Mutating a nanobody against a Paraburkholderia glycosyltransferase

A largely helical surface that mixes acidic, basic and hydrophobic side chains poses a matching problem: a binder must cover the nonpolar patches without burying charges unpartnered. Here that surface belonged to a glycosyltransferase family 25 protein from Paraburkholderia, possibly just one domain of it. All structures and binding outcomes below were computed, and none was measured.

Target: MRAFIISLKDSQCESNKEIASILEQGRFEANFIDAVYGPGLSAKEYFVAVRKYFNAGNSLVTPSELGCALSHKKAYEAFLRTGDSHALILEDDVILEANACEKIQRIMGQFGNFEGYLHLGGIEGLLESFGRVGGTICCEVPPVFKVNRSDLRYLYRTVGYVISSAFAKKIVNLMDQDMFVIDDFSHIRQSVQIGEFYFANIVKHPVDPRASSIQSERDLKGSRRASSKLAARIYRKLAMRIEREIDIALRSREKIINQLRAIDAGSLPLE

Starting nanobody: QVQLQESGGGLVQAGGSLRLSCAASGNLFRFISTGWYRQAPGKEREFVAAIWSSGDTDYADSVKGRFTISRDNAKNTVYLQMNSLKPEDTAVYYCASYSGDYWGQGTQVTVSS

Here is the predicted structure of the unmutated complex.
């Protein structure tokens, strides 16, 4: 199976050489994709691209988020040219532990005819959102979950995943019409009716926000809401926190994080 | 929304040349992969050529060396230069986004012997 690594960096830099070496030892053909530098787009191209998604009530796509989406589109097109049924897609800040490739190959041996999107993790620092993601186990060794469609809005990042060719083609078509944040899986689900979203906790992501240009822009984006007085914003923030705690408590057994705890007592991916 | 419109079809003698144009509407056209397909009467639609957002090109074996696909990003236009035309090239030619269901209306190419 081919792997496609999205990077703004030279493929010959040490971090990219390390990723390529781990992949080749794991029997993946490593193929580097030159990422799109979103801040390098013209102001006209950027604003026209993000306007429709924003006017539909979504958050504003940042220049780096647009670059990221275009970079994943390039990876999908390179994959689709191969004629392969599935591809491993990685961002160059992925952390691949020694057994990561073996686990992916084992999933593909047991579950490799799936249609859709297999999210491979990289959820470090996202406990509040990921703690709300429910799913049904599909494979036990390593564990793979079918993600509940209603919980896709709590699933983030595109650090590492396996995608089917038909699903990738549908996403490229959607991007040809409207640009969106590539990890807006709920938005993708609304437009792409084939396949399912799956989750396996295989890869890791750096916990330092400064290691990601996308995270820096998202931090600067901050709160886009300027309509509330300070006291009202504090109450809303508290209410949102209480709502999350109630949801976690009431639906505890369906949460993927709790199912992983039950399978692997004392070994959690989120610390 | 991608909208595609073909032009440049017509009648040409065998051994002649023709250039098809596909005018595209849409932002970020340089990131859109576009292809040409053709359908002869009584046959299934077949792939002719593609130009990818990377700039890479692919051709069907039946047209390699005779047809050239190109893109002008300033004009949002994809071209198919067809040389050494044969009667077997007679078809309706469609421009399409590679991955999507978006197709032009088609332009007739007729190659007379």

Numbering runs sequentially along each chain, without an antibody scheme. Every mutation was made in the nanobody, and each variant was built on and compared with the incumbent, the best design so far.

The first variant was Asn27→Ile/Leu28→Gly, in CDR1. Asn27 had hydrogen-bonded to the backbone of target Glu45 and touched Val48, while Leu28 lay against Glu45, Ala49 and Met179. The pair was predicted to diminish binding sharply, and no reliable pose emerged. Glycine may have both removed hydrophobic contact and loosened the loop.

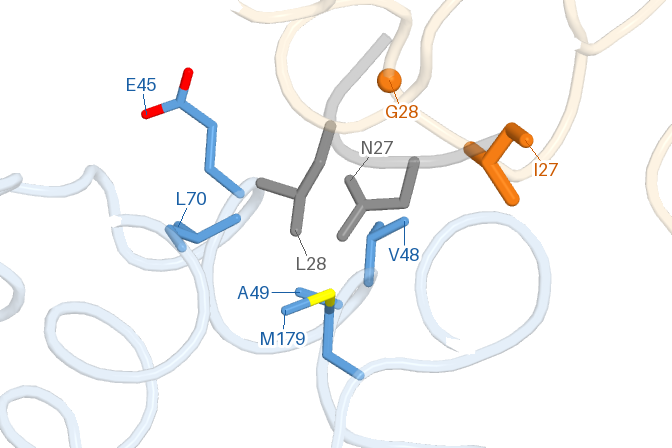
Asn27→Ile/Leu28→Gly near target Glu45, Val48 and Ala49, with old side chains gray, new ones orange and target residues blue. Only one of the repeated predictions is pictured each time, with dashes for its possible hydrogen bonds; a bond that most other predictions lack is treated as absent in the text.

Ser33→Asn/Tyr98→Asp changed a CDR1 hydrogen-bond partner of target Glu77 and a CDR3 ring resting on Leu80. This variant was far inferior by the score and could not be placed confidently. Aspartate would be a poor neighbour for leucine, and asparagine may have been too long to reproduce the serine's bond.

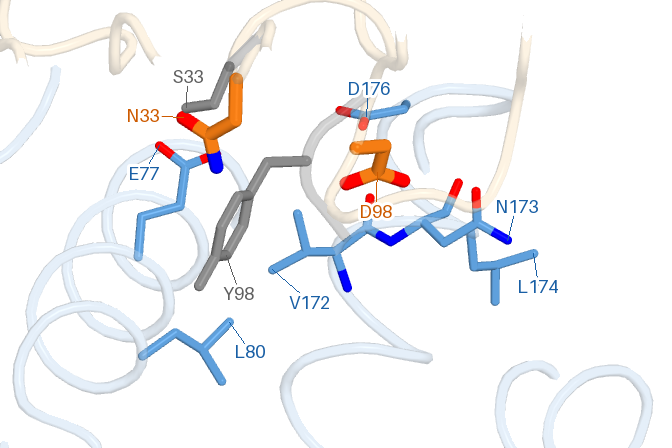
Ser33→Asn/Tyr98→Asp overlaid on the incumbent's pose, near target Glu77 and Leu80.

In Arg30→Ser/Trp52→Tyr, the arginine had formed a salt bridge with target Glu45, and the CDR2 tryptophan had covered Glu77 and Arg81. The modelled interaction became much weaker, with no dependable pose. Serine cannot supply the charge and tyrosine offers a smaller face, so either could have contributed.

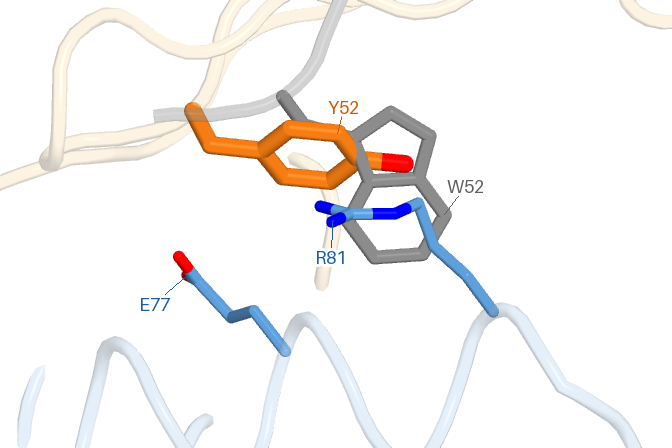
Trp52→Tyr beside target Glu77 and Arg81.

Asn27→Ile/Ser97→Ile replaced the asparagine bonded to target Glu45 and a CDR3 serine that only grazed Asp176. It was predicted to boost binding and became the incumbent. Ile27 merely brushed Val48 and Asp176, but Ile97 packed against Asp176. Nanobody Tyr102 gained a hydrogen bond to target Gln177, while Leu28 left Ala49 and Met179. Closer CDR3 contact may have outweighed the CDR1 losses, though neither mutation was tested alone.

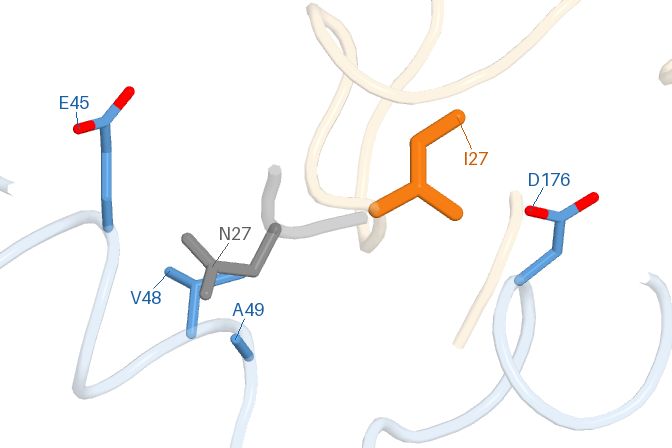
Asn27→Ile near target Glu45, Val48, Ala49 and Asp176.

Next came Arg30→Asn/Phe31→Leu. Arg30 paired with target Glu45, while Phe31 nestled among Val36, Leu41 and Leu70 and hydrogen-bonded through its backbone to Lys73. By the score the variant was far inferior, and its placement was uncertain. Asparagine removed the charge, and leucine, although hydrophobic, may have filled the patch less well than the ring.

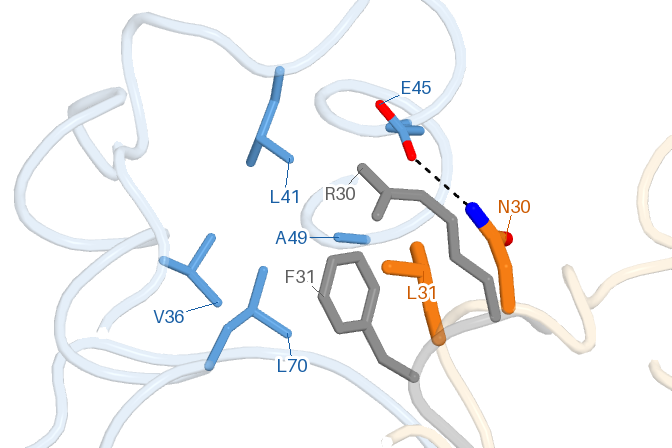
Arg30→Asn/Phe31→Leu near target Val36, Leu41, Glu45 and Leu70.

Trp52→Tyr/Ser53→Asn altered adjacent CDR2 residues, one lying over target Glu77 and Arg81, the other hydrogen-bonded to Glu77. Predicted binding fell steeply, leaving no trustworthy pose. As at position 33, asparagine may not have fitted where a short hydroxyl met Glu77, though the smaller ring could share the blame.

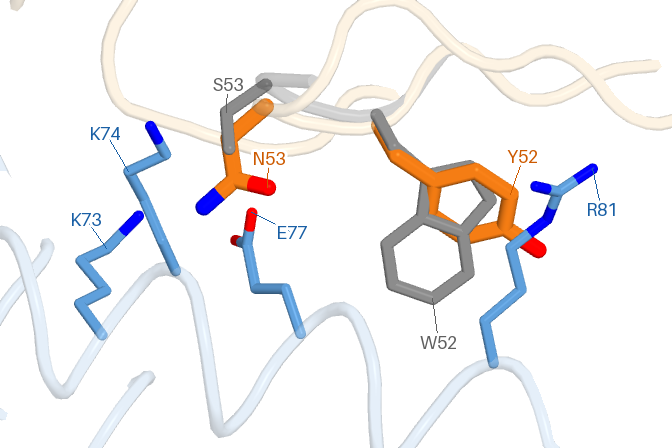
Trp52→Tyr/Ser53→Asn overlaid on the incumbent's pose, near target Glu77 and Arg81.

Arg30→Glu/Gly100→Thr reversed the charge facing target Glu45 and added a side chain where CDR3 had just skimmed Asn173. The modelled interaction weakened greatly and no clear pose was found. Repulsion between the glutamates was a plausible cause, and threonine may also have restricted the loop's backbone.

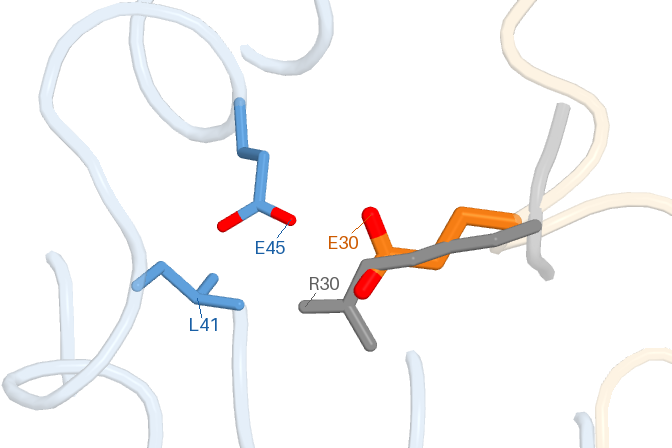
Arg30→Glu beside target Leu41 and Glu45.

Ile27→Asn/Trp52→Tyr restored the original residue where isoleucine had brushed target Val48 and Asp176, and shrank the ring over Glu77 and Arg81. The result was inferior by the score. Asn27 regained its bond to the Glu45 backbone, but Tyr52 reached only Arg81. Nanobody Leu28 traded target Leu70 for Ala49, Ile32 left Asp176, and Thr57 lost a backbone hydrogen bond to Arg81. Tyrosine seemed to cover this helix less fully. Since a pose survived here, the earlier Trp52→Tyr variants probably suffered from their partner mutations too.

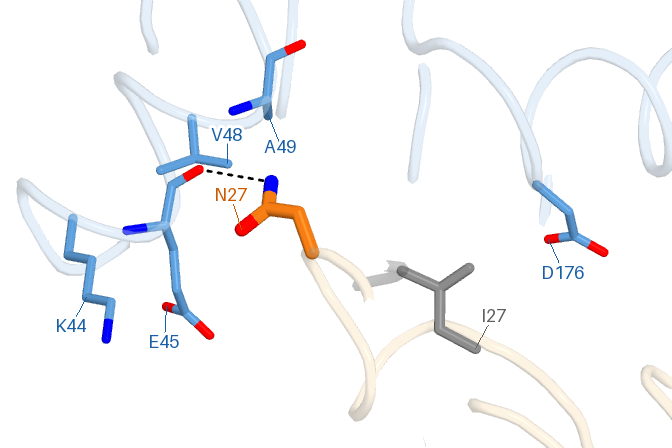
Ile27→Asn near target Glu45, Val48 and Asp176.

Phe31→Ala/Ile97→Met removed the ring from target Val36, Leu41 and Leu70 and exchanged the branched residue against Asp176 for a flexible one. This was predicted to diminish binding severely, and the nanobody found no convincing position. Alanine would leave the hydrophobic patch mostly uncovered; methionine's share was unknown.

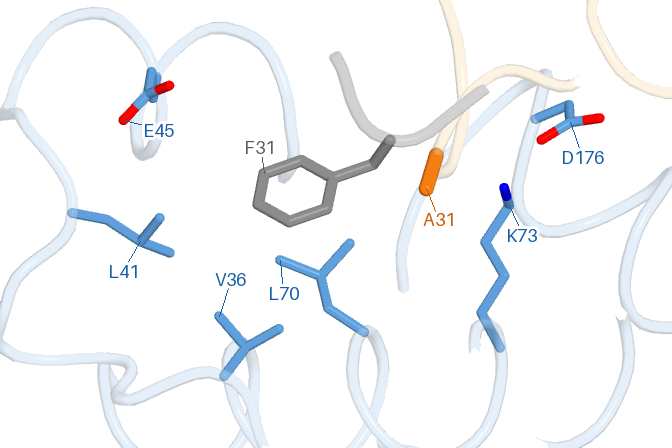
Phe31→Ala overlaid on the incumbent's pose, near target Val36, Leu41 and Leu70.

In CDR3, Asp101→Val/Tyr102→Ser replaced an aspartate with no steady target contact and a tyrosine that touched and hydrogen-bonded to Gln177. The modelled interaction got stronger, and both mutations joined Ile27 and Ile97 in the new incumbent. Val101 settled against target Asp176 and Gln177, while Ser102 made no lasting contact. Nanobody Ser99 gained a backbone hydrogen bond to Asn173, and Ile32 and Ile97 no longer packed against Asp176. Removing a negative charge near Asp176 may have let the loop sit closer, though the credit belonged to the pair.

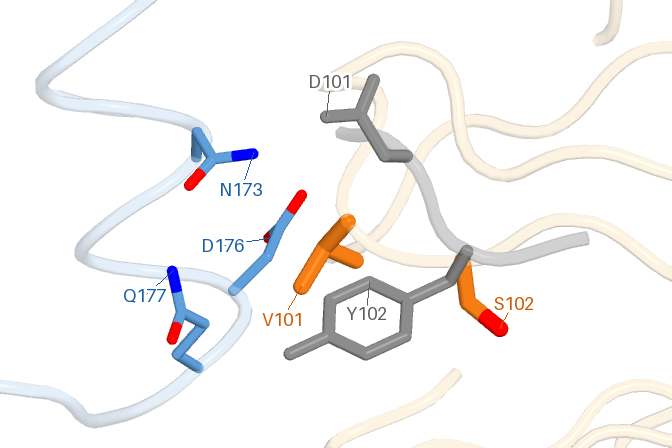
Asp101→Val/Tyr102→Ser near target Asn173, Asp176 and Gln177.

Phe31→Thr/Tyr98→Lys exchanged two aromatic residues, the first on target Val36, Leu41 and Leu70, the second now against Leu80 and Lys169. The variant proved far inferior by the score and lacked a credible pose. Threonine was probably too small and polar for its patch, and lysine would bring like charge toward Lys169.

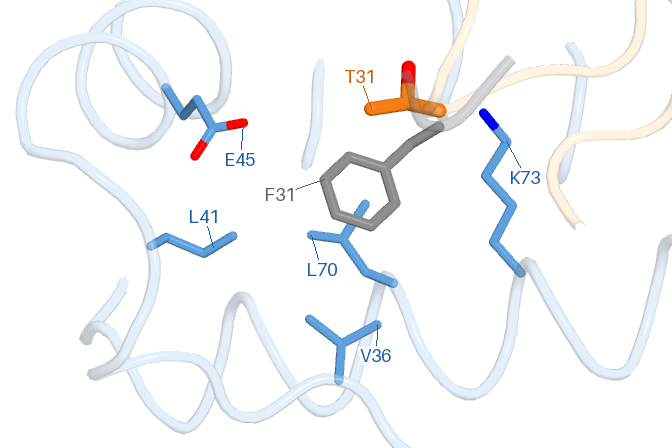
Phe31→Thr overlaid on the incumbent's pose, near target Val36, Leu41 and Leu70.

Arg30→Lys/Ser99→Gly changed the partner of target Glu45 and a serine that touched Val172 and hydrogen-bonded to Asn173 and Asp176. A large drop in binding was predicted. Lys30 kept the salt bridge, but Gly99 only grazed Lys169 and Asn173. Among other shifts, nanobody Val101 lost target Asp176 and Phe31 lost Val36. With the charge pair intact, the missing serine bonds were the likelier cause.

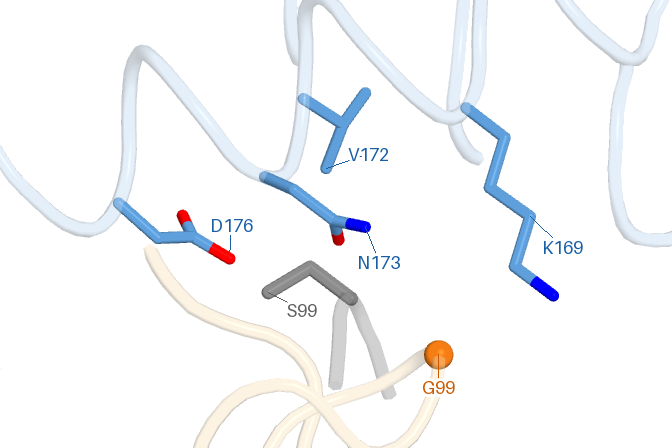
Ser99→Gly near target Lys169, Val172, Asn173 and Asp176.

With Phe31→Ile/Trp52→Asn, the rings on the target's Val36, Leu41 and Leu70 patch and over Glu77 and Arg81 were both replaced. The modelled interaction grew far weaker, and no pose could be trusted. Neither smaller side chain was likely to reproduce a broad, flat contact.

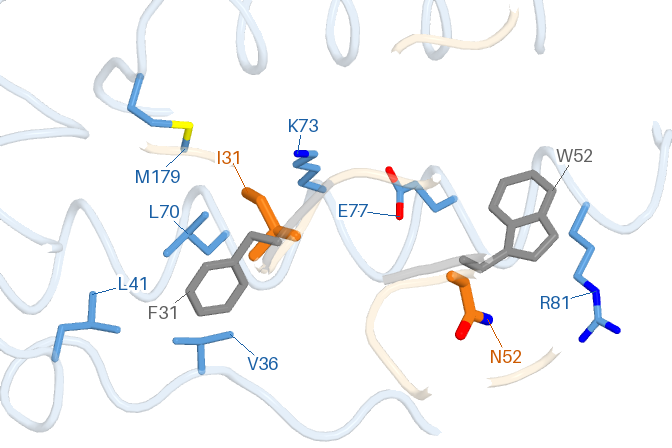
Phe31→Ile/Trp52→Asn overlaid on the incumbent's pose, near target Val36, Leu41, Leu70, Glu77 and Arg81.

Asp56→Gln/Ser99→Lys neutralised a CDR2 salt-bridge partner of target Arg81 and replaced the serine bonded to Asn173 and Asp176. It was predicted to diminish binding greatly, with the placement unresolved. Besides the lost charge pair, lysine may have been too bulky for a position so close to the helix.

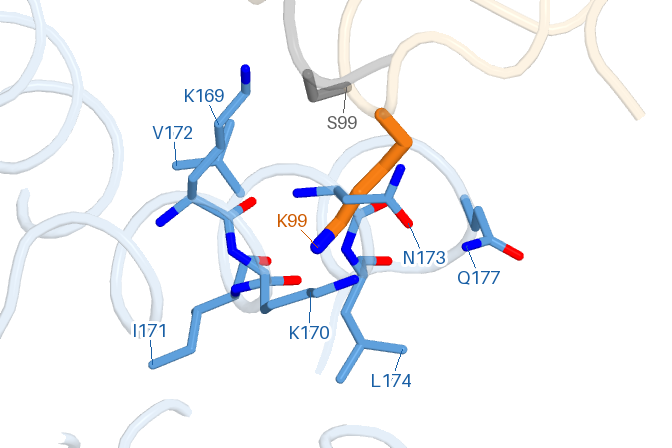
Ser99→Lys overlaid on the incumbent's pose, near target Lys169, Val172 and Asn173.

Ile27→Ser/Phe31→Ala trimmed a residue in slight contact with target Val48 and Asp176, along with the ring on Val36, Leu41 and Leu70. By the score it was far inferior, again without a reliable pose. Given how little Ile27 touched, losing the ring probably mattered more.

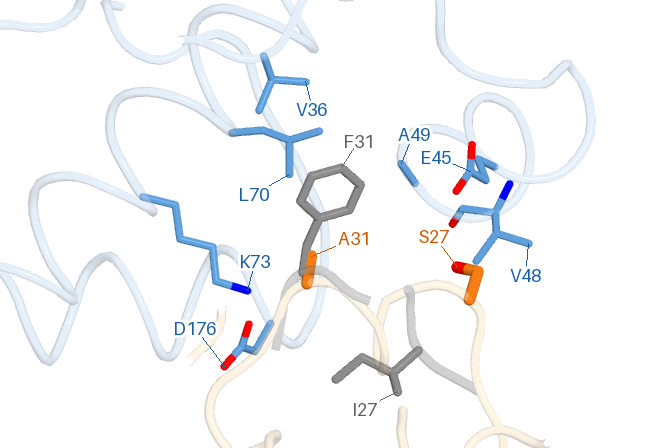
Ile27→Ser/Phe31→Ala overlaid on the incumbent's pose, near target Val36, Val48 and Leu70.

The best design overall carried Asn27→Ile/Ser97→Ile/Asp101→Val/Tyr102→Ser. It was far superior to the start by the score, although its predicted interface was only moderately confident.

Final nanobody: QVQLQESGGGLVQAGGSLRLSCAASGILFRFISTGWYRQAPGKEREFVAAIWSSGDTDYADSVKGRFTISRDNAKNTVYLQMNSLKPEDTAVYYCAIYSGVSWGQGTQVTVSS

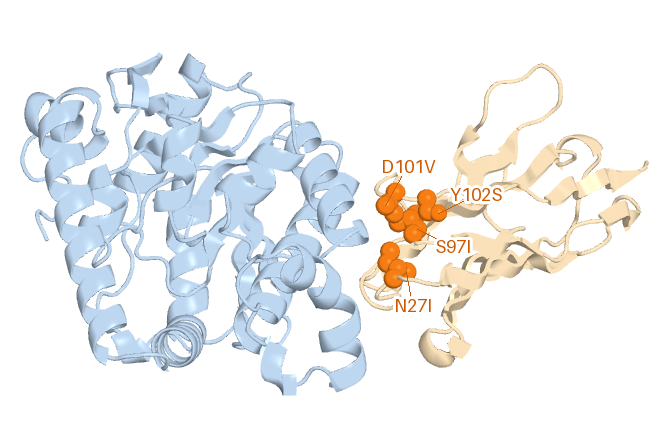
The final complex, with the target pale blue, the nanobody pale orange and side chains that differ from the start as orange spheres.

Because mutations came in pairs, preferences at single positions remained inferences. In CDR1, the predictions favored aromatic Phe31 on target Val36, Leu41 and Leu70, with Leu28 alongside and positively charged Arg30 facing Glu45. They favored small hydroxyls, Ser33 and Ser53, at target Glu77, broad Trp52 across Glu77 and Arg81, and acidic Asp56 and Asp58 around Arg81. In CDR3 they favored Tyr98 on target Leu80 and Lys169, hydrogen-bonding Ser99 at Asn173 and Asp176, and uncharged Val101 against Asp176 and Gln177. Isoleucines at 27 and 97 accompanied a predicted gain but made no firm contact in the end. The predictions argued against shrinking the aromatic residues, removing Leu28's side chain, replacing the hydrogen-bonding serines, breaking the salt bridges or bringing like charges together.